Student: The target is a lipoprotein from Enterobacterales: MKKIMIALSLSLLAGCVDMGRVGLHPETKTAYFDGHPYQVESCLTKAAQDRRLYLEQDDPLPNGGKRFNLMQDNETAAWVEIEKFNHHQTSATFYYDPKASDISASVSAMISACKTSR

The starting binder is a nanobody: QVQLVESGGGLVQPGGSLRLSCVDSRSSSFAVAMNWYRQAPGKERELVAALKRTGRTKYADSVKGRFTISRDNAKNTVYLQMRDLKPEDTAVYYCNLTLLKGSGEDPWGQGTQVTVSS

Modelled complex:
């Protein structure tokens, strides 16, 4: 097909490939938690299970942070990245289609559950 | 809506090479994986190669070592490099995306014919 048209020798156009066209959603929601990454992982794991979801570990981030697939009925519903933010806090970054309202609500509830339980 | 277009198929002699391309013309997908399938006459469609968002690859045993899946993010294009082609590789090749749950149906291309024959 017409992929050759992309090679117009305009590196700015190619280098500035519209990230929005690839579904530019570098992250859908980021939450910060007090405590170590494994504590946040443990809480989010339980919060997912309480909602009939589960976290499936995937290959780690290059910096050593953990990656997870948030699974529903053996289908991937979201990606989750858990990594140290600073000496006292952990970040959890969720990626999902904002138009998937049931997934969006579940992610928000999981975050809320883990902030209140500390 | 996601629309996939394959290209690069054709007639090739045994031992030859082809590179298939798959372009996501809408550039708006939440893809968990990018896949190549093939279907030979009278056979079921089978997975040939998959590339996860993490970079991990998977290949059918029959093509391992001969086929390579790759992605060019700047061109929003997935490739299947086929080397040492055999008559058994003759099929229609389809690209397909596995999307996050709630992002709509997984899209399929229309297919590109590969024929390996002297």
């Amino acid at each position: 097909m017409k992929k050759i048209m992309i090679a117009l020798s305009l590196s700015l156009l190619a280098g500035c490939v519209d990230m929005g066209r690839v579904g530019l959603h570098p992250e859908t929601k980021t939450a910060y938690f007090d405590g170590h990454p494994y504590q946040v992982e443990s809480c989010l794991t339980k919060a997912a299970q309480d909602r009939r979801l589960y976290l499936e570990q995937d290959d780690p981030l290059p910096n050593g942070g953990k990656r997870f697939n948030l699974m529903q009925d053996n289908e991937t519903a979201a990606w989750v990245e858990i990594e140290k933010f600073n000496h006292h806090q952990t970040s959890a970054t969720f990626y999902y289609d904002p138009k998937a309202s049931d997934i969006s609500a579940s992610v928000s509830a999981m975050i809320s559950a883990c902030k209140t339980s500390r | 809506q996601v629309q996939l277009v394959e290209s690069g198929g054709g007639l090739v002699q045994p031992g030859g090479s082809l590179r298939l391309s798959c372009v996501d013309s809408r550039s708006s997908s939440f893809a968990v994986a990018m896949n190549w399938y093939r279907q030979a006459p009278g056979k079921e469609r089978e997975l040939v190669a998959a590339l996860k968002r993490t970079g991990r690859t998977k290949y059918a045993d029959s093509v391992k070592g001969r086929f390579t899946i790759s992605r060019d993010n700047a061109k929003n294009t997935v490739y299947l490099q086929m080397r040492d082609l055999k008559p058994e590789d003759t099929a229609v090749y389809y690209c397909n995306l596995t999307l996050l749950k709630g992002s709509g149906e997984d899209p399929w291309g229309q297919g590109t014919q590969v024929t390996v024959s002297s």

Where do they meet?

Tutor: Mainly on the target's strand residues Glu75 to Trp79, Arg67 and Tyr96, and on loops carrying His25, Asp58, Asp59 and Asp97. Numbering runs sequentially along each chain, without an antibody scheme. All structures and outcomes here are model predictions, so experiments might disagree.

Student: The first step puts histidine in place of the binder's Ser28, aspartate in place of Thr54 and methionine in place of Gly102. Thr54 rests on target Arg67; the others hardly reach the target. Does this make a better binder?

Tutor: No, it is predicted to be far worse. No reliable pose emerges, so the cause is unclear.

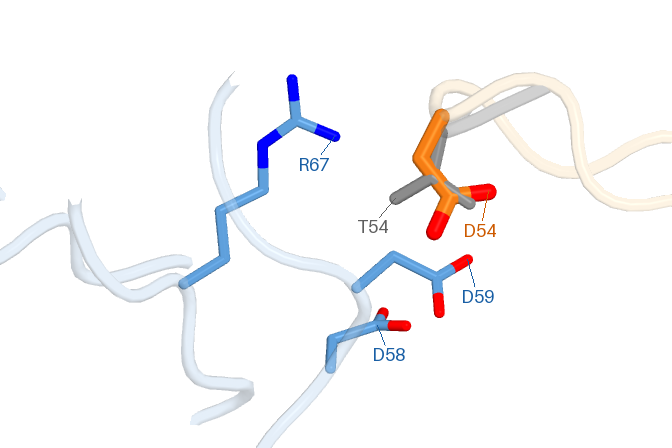
Aspartate in place of Thr54 near target Asp58, Asp59 and Arg67, with the old side chain gray, the new one orange and target residues blue. In every panel, a dashed line is a polar contact in that particular model; the description keeps to bonds found in a majority of the models.

Student: Is phenylalanine in place of Ser29, with lysines in place of Arg53 and Glu105, an upgrade? Ser29 grazes target Arg21, Arg53 lies against target Trp79 near the like-charged Arg67, and Glu105 has no steady partner.

Tutor: No, a predicted downgrade, with the binder's placement uncertain. Lysine keeps the charge at 53 but lacks arginine's flat end, which might matter against tryptophan.

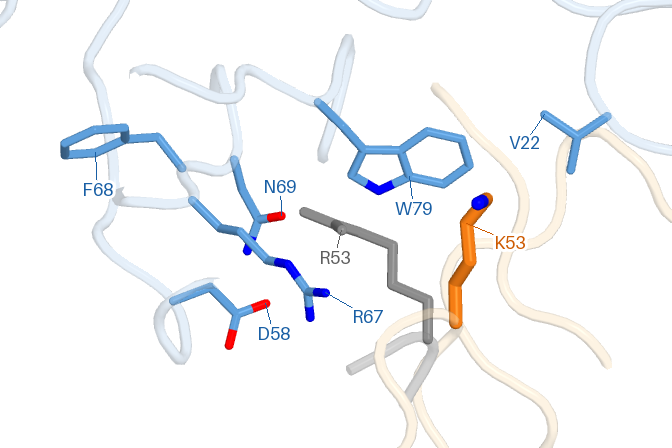
Lysine in place of Arg53, with target Arg67 and Trp79.

Student: Could tryptophans in place of Arg53 and Lys101, with asparagine in place of Arg56, weaken the interaction? Arg56 and Lys101 form salt bridges with target Asp59 and Glu75, respectively.

Tutor: Yes, the model expects it to weaken greatly, and finds no dependable pose. Removing three positive charges probably suits this acidic site poorly.

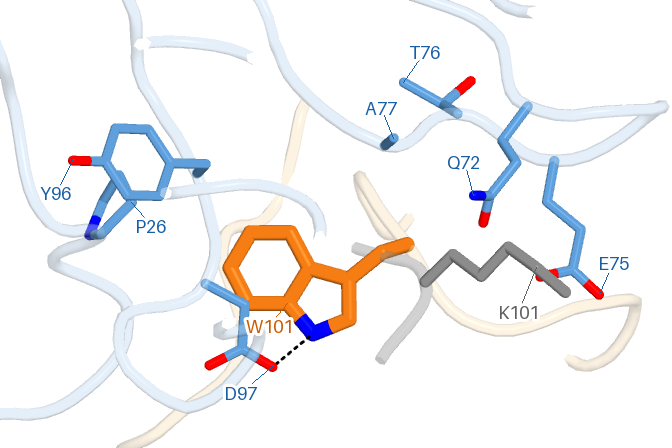
Tryptophan in place of Lys101, with target Gln72, Glu75 and Thr76.

Student: Next come aspartate in place of Arg26, methionine in place of Val32 and tryptophan in place of Leu100. Arg26 skims target Arg21, Val32 meets target Thr76, and Leu100 nestles against target Thr76 to Trp79 and Tyr96. Is the target held more firmly?

Tutor: No, far less firmly in the prediction. Without a trustworthy pose, crowding by the two larger side chains is only a guess.

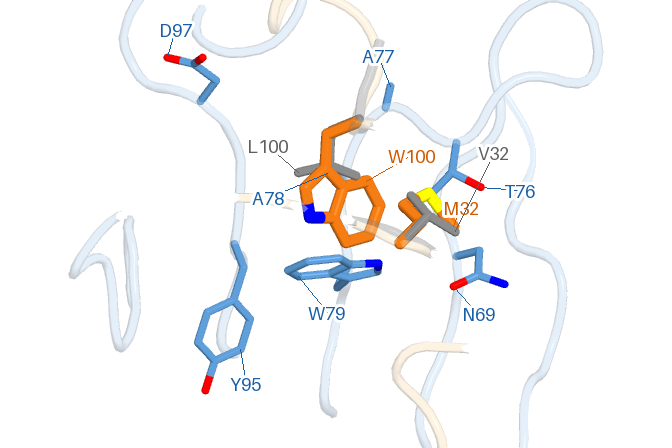
Tryptophan in place of Leu100 and methionine in place of Val32, with target Thr76 and Trp79.

Student: Take threonine in place of Ser28, isoleucine in place of Arg53 and phenylalanine in place of Ser103, which hydrogen-bonds to target Asp97. Better, worse or tie?

Tutor: Worse, by a wide predicted margin, with no settled pose. Phenylalanine cannot make serine's side-chain hydrogen bond, which may contribute.

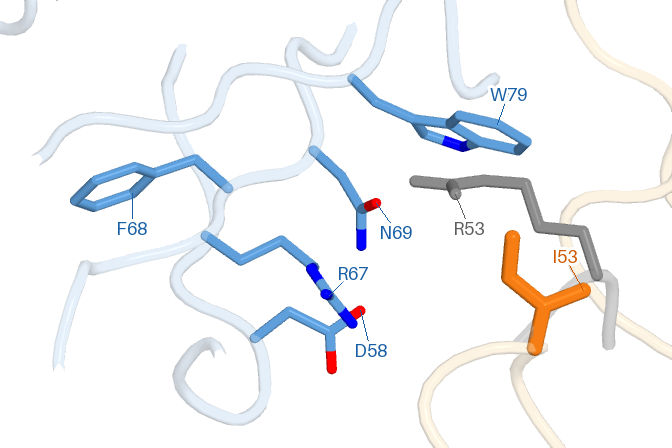
Isoleucine in place of Arg53, with target Arg67 and Trp79.

Student: Would you expect phenylalanine in place of Arg53, with isoleucines in place of Thr54 and Gly102, to help engagement? The first two sit by target Arg67, and the glycine brushes target Asp97 and Ala100.

Tutor: No, it should hinder engagement badly, and the model cannot place the binder. Greasy side chains may be unwelcome beside these charges. The starting design remains the current lead.

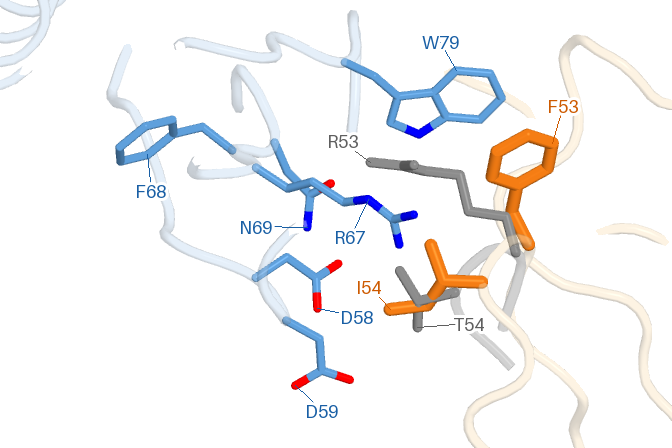
Phenylalanine in place of Arg53 and isoleucine in place of Thr54, with target Asp58, Arg67 and Trp79.

Student: Does proline in place of Ser29, which just grazes target Arg21, make a better binder?

Tutor: Yes, the model says it does, and this becomes the current lead. The pose shifts, and Pro29 settles against target Leu24 and Pro26. Its nonpolar ring plausibly suits those neighbours.

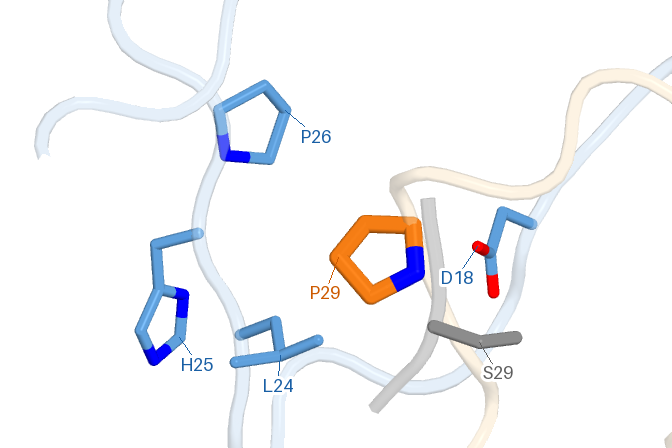
Proline in place of Ser29, with target Leu24, His25 and Pro26.

Student: Is isoleucine in place of Arg26, serine in place of Pro29 and leucine in place of Phe30 an upgrade? Arg26 now has no steady contact, Pro29 leans on target Leu24 and Pro26, and Phe30 on target Pro26, Tyr96 and Asp97.

Tutor: Yes, a predicted upgrade, and all three carry forward. The pose moves again. Ile26 lightly touches target Gly20, Arg21 and Leu24, while Leu30 lies along target Leu24 to Pro26. Ser29 hydrogen-bonds to target His25 and the Leu24 backbone, partly through the backbone NH that proline lacks. That loop seems better gripped, though no single swap can take the credit.

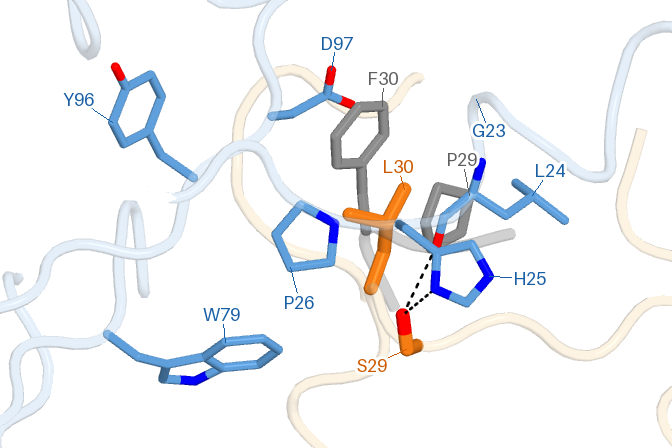
Leucine in place of Phe30 and serine in place of Pro29, with target Leu24, His25 and Pro26.

Student: Could lysine in place of Thr54, glycine in place of Arg56 and isoleucine in place of Leu100 weaken the interaction? The old residues meet target Arg67, Asp59 and the Trp79 patch, respectively.

Tutor: Yes, it likely weakens it severely, leaving no credible pose. Glycine cannot form the salt bridge, and lysine may repel target Arg67.

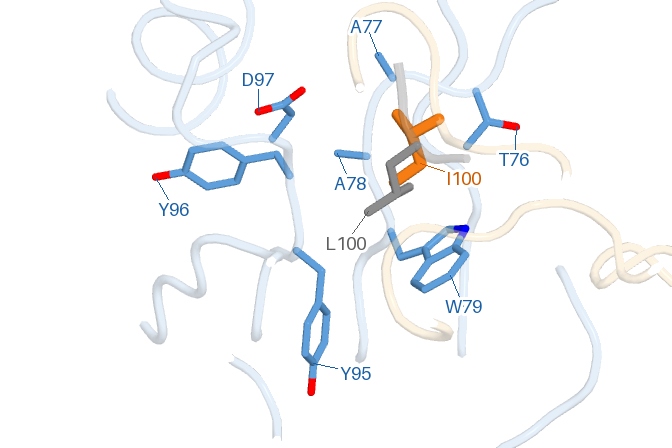
Isoleucine in place of Leu100, with target Thr76, Trp79 and Tyr96.

Student: I'm curious about proline in place of Leu30, serine in place of Val32 and lysine in place of Arg56. These now meet target Leu24 to Pro26, Thr76 and Asp59, respectively. Is the target held more firmly than by the current lead?

Tutor: No, much less firmly, as modelled. Lys56 keeps the salt bridge and Thr54 gains a hydrogen bond to target Asp59, but the pose shifts. Pro30 and Ser32 now touch target Trp79, and Ser29 loses hydrogen bonds to target Leu24 and His25. Loosening that loop may be the cost.

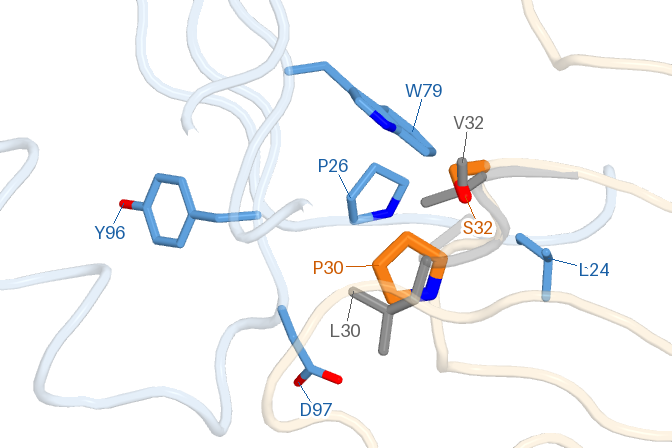
Proline in place of Leu30 and serine in place of Val32, with target Pro26, Trp79 and Asp97.

Student: How would you tag serine in place of Arg56, aspartate in place of Gly102 and arginine in place of Ser103? Arg56 pairs with target Asp59, and the other two sit at target Asp97.

Tutor: Far worse, by prediction, with the pose unresolved. Losing a salt bridge and adding an acid near target Asp97 could both hurt.

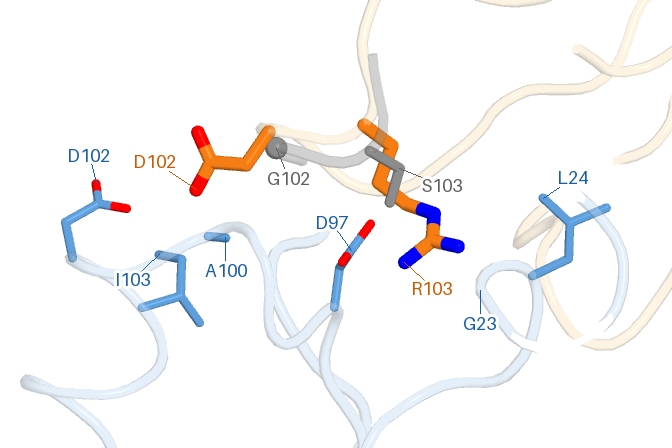
Arginine in place of Ser103 and aspartate in place of Gly102, with target Asp97 and Ala100.

Student: Would threonine in place of Lys101 help engagement? The lysine bridges to target Asp73 and Glu75, touches Gln72 and Ala77, and bonds backbone to backbone with Thr76.

Tutor: No, it should hinder it. Thr101 keeps the backbone bond and adds hydrogen bonds to target Glu75 and Thr76, but both salt bridges go. A long, positive side chain apparently serves these acids better.

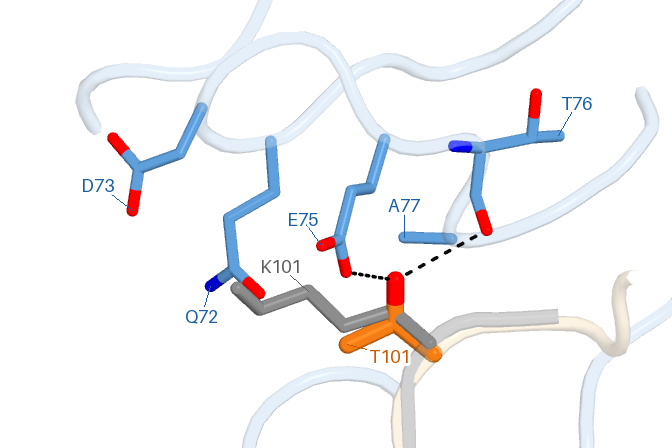
Threonine in place of Lys101, with target Asp73, Glu75 and Thr76.

Student: Do methionine in place of Ile26, leucine in place of Ser29 and tyrosine in place of Gly102 make a better binder? Ile26 and Gly102 make only glancing contacts, while Ser29 hydrogen-bonds to target Leu24 and His25.

Tutor: Yes, they are predicted to, giving a new current lead. Met26 and Leu29 both bond backbone to backbone with target Leu24, and rest against target Leu24 and His25, respectively. Tyr102 hydrogen-bonds to target Gln72 and covers Ala100 and Ile103. Thr54 and Lys101 gain hydrogen bonds to target Asp59 and Gln72, respectively. Turning glancing contacts into close ones probably helps.

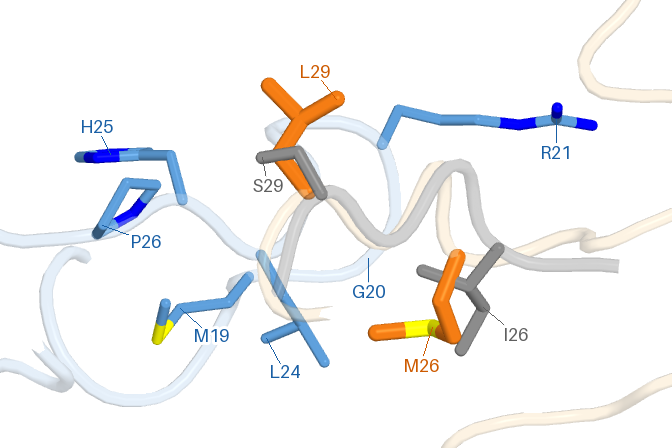
Leucine in place of Ser29 and methionine in place of Ile26, with target Leu24 and His25.

Student: Is aspartate in place of Ser103, the hydrogen-bond partner of target Asp97, an upgrade?

Tutor: No, a steep predicted downgrade, with no convincing pose. This lone swap replaces a small hydrogen-bond donor with a negative charge, which target Asp97 probably repels.

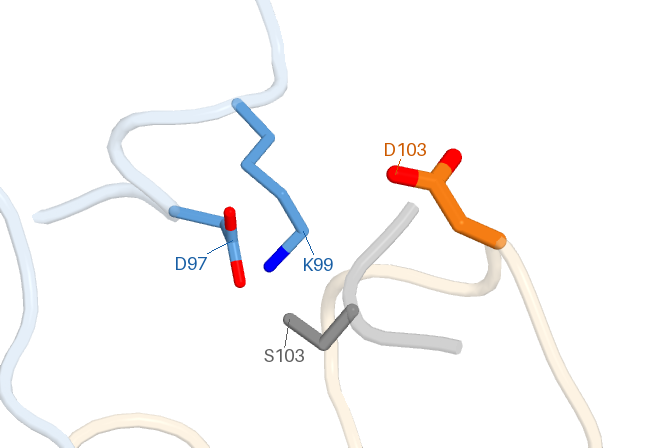
Aspartate in place of Ser103, with target Asp97 and Lys99.

Student: Could methionine in place of Leu30, lysine in place of Thr54 and proline in place of Arg56 weaken the interaction? Leu30 touches target Leu24 to Pro26 and Asp97, and the other two hold target Asp59.

Tutor: Yes, it likely weakens it greatly. No firm pose emerges, but disturbing both partners of target Asp59 is a plausible cause.

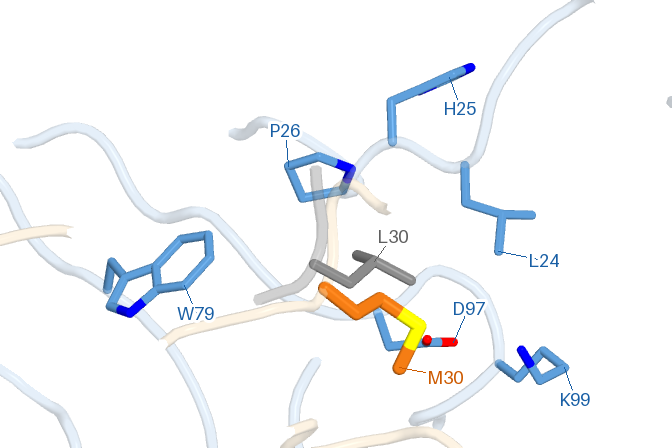
Methionine in place of Leu30, with target Leu24, His25 and Pro26.

Student: Does serine in place of Leu29, which rests on target His25 and bonds to the Leu24 backbone, hold the target more firmly?

Tutor: No, about as firmly in the model, so leucine stays. Serine keeps the backbone bond and trades nonpolar contact for hydrogen bonds to target Leu24 and His25. This suggests the earlier gain came from Met26, Tyr102 or both.

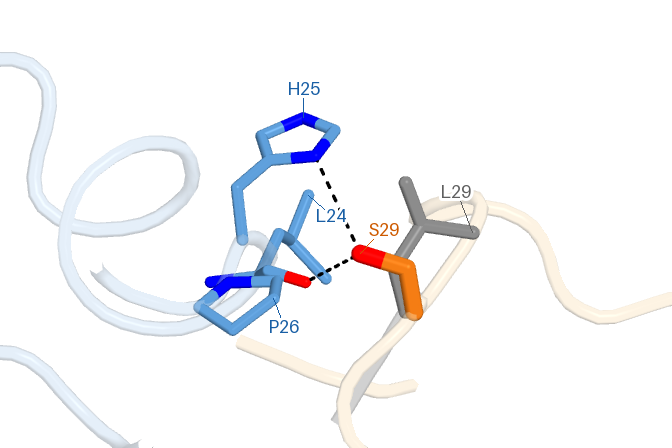
Serine in place of Leu29, with target Leu24, His25 and Pro26.

Student: Take phenylalanine in place of Leu30, arginine in place of Lys52 and glycine in place of Tyr102. These meet target Leu24 to Pro26, Asp58, and Gln72, Ala100 and Ile103, respectively. Better, worse or tie?

Tutor: Much worse, as computed. Phe30 keeps leucine's partners, and Arg52 bridges to target Glu56 as well as Asp58. But Gly102 gives up tyrosine's contacts, Leu29 loses its backbone bond, and Thr54 moves from target Asp59 to Asp58. The losses seem to outweigh the extra bridge, though the swaps cannot be separated.

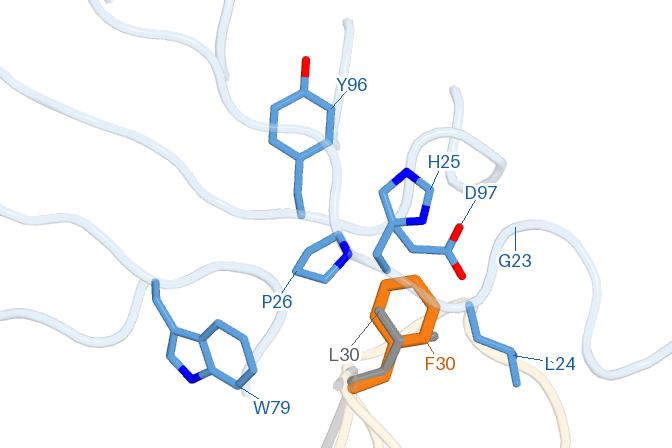
Phenylalanine in place of Leu30, with target Leu24, His25, Pro26 and Asp97.

Student: Which design comes out best?

Tutor: The one carrying Met26, Leu29, Leu30 and Tyr102: QVQLVESGGGLVQPGGSLRLSCVDSMSSLLAVAMNWYRQAPGKERELVAALKRTGRTKYADSVKGRFTISRDNAKNTVYLQMRDLKPEDTAVYYCNLTLLKYSGEDPWGQGTQVTVSS

It is predicted to bind far better than the start, with moderate confidence in its interface.

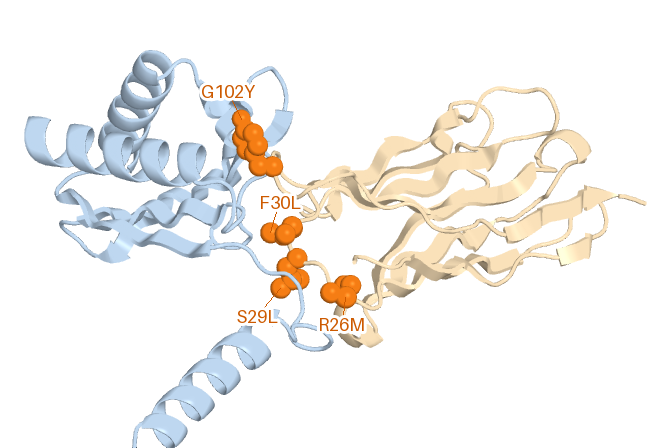
The final complex, with the target pale blue, the binder pale orange and side chains that differ from the start as orange spheres.

Student: What does this target want from a binder?

Tutor: The predictions favor backbone pairing with target Leu24, with methionine at binder position 26, leucine or serine at 29 and leucine at 30. They favor tyrosine at 102, spanning target Gln72, Ala100 and Ile103, although the swaps at 26, 30 and 102 are never tested alone.

The clearest preferences are for positive lysine at 101, facing target Asp73 and Glu75, and small, neutral serine at 103, facing target Asp97. The best design also keeps Lys52, Thr54 and Arg56 at target Asp58 and Asp59, and Val32, Arg53 and Leu100 on the target's strand from Thr76 to Trp79; changes there fare poorly, but always in combination. The predictions argue against stripping positive charges from beside the target's acids, or placing an acid next to target Asp97.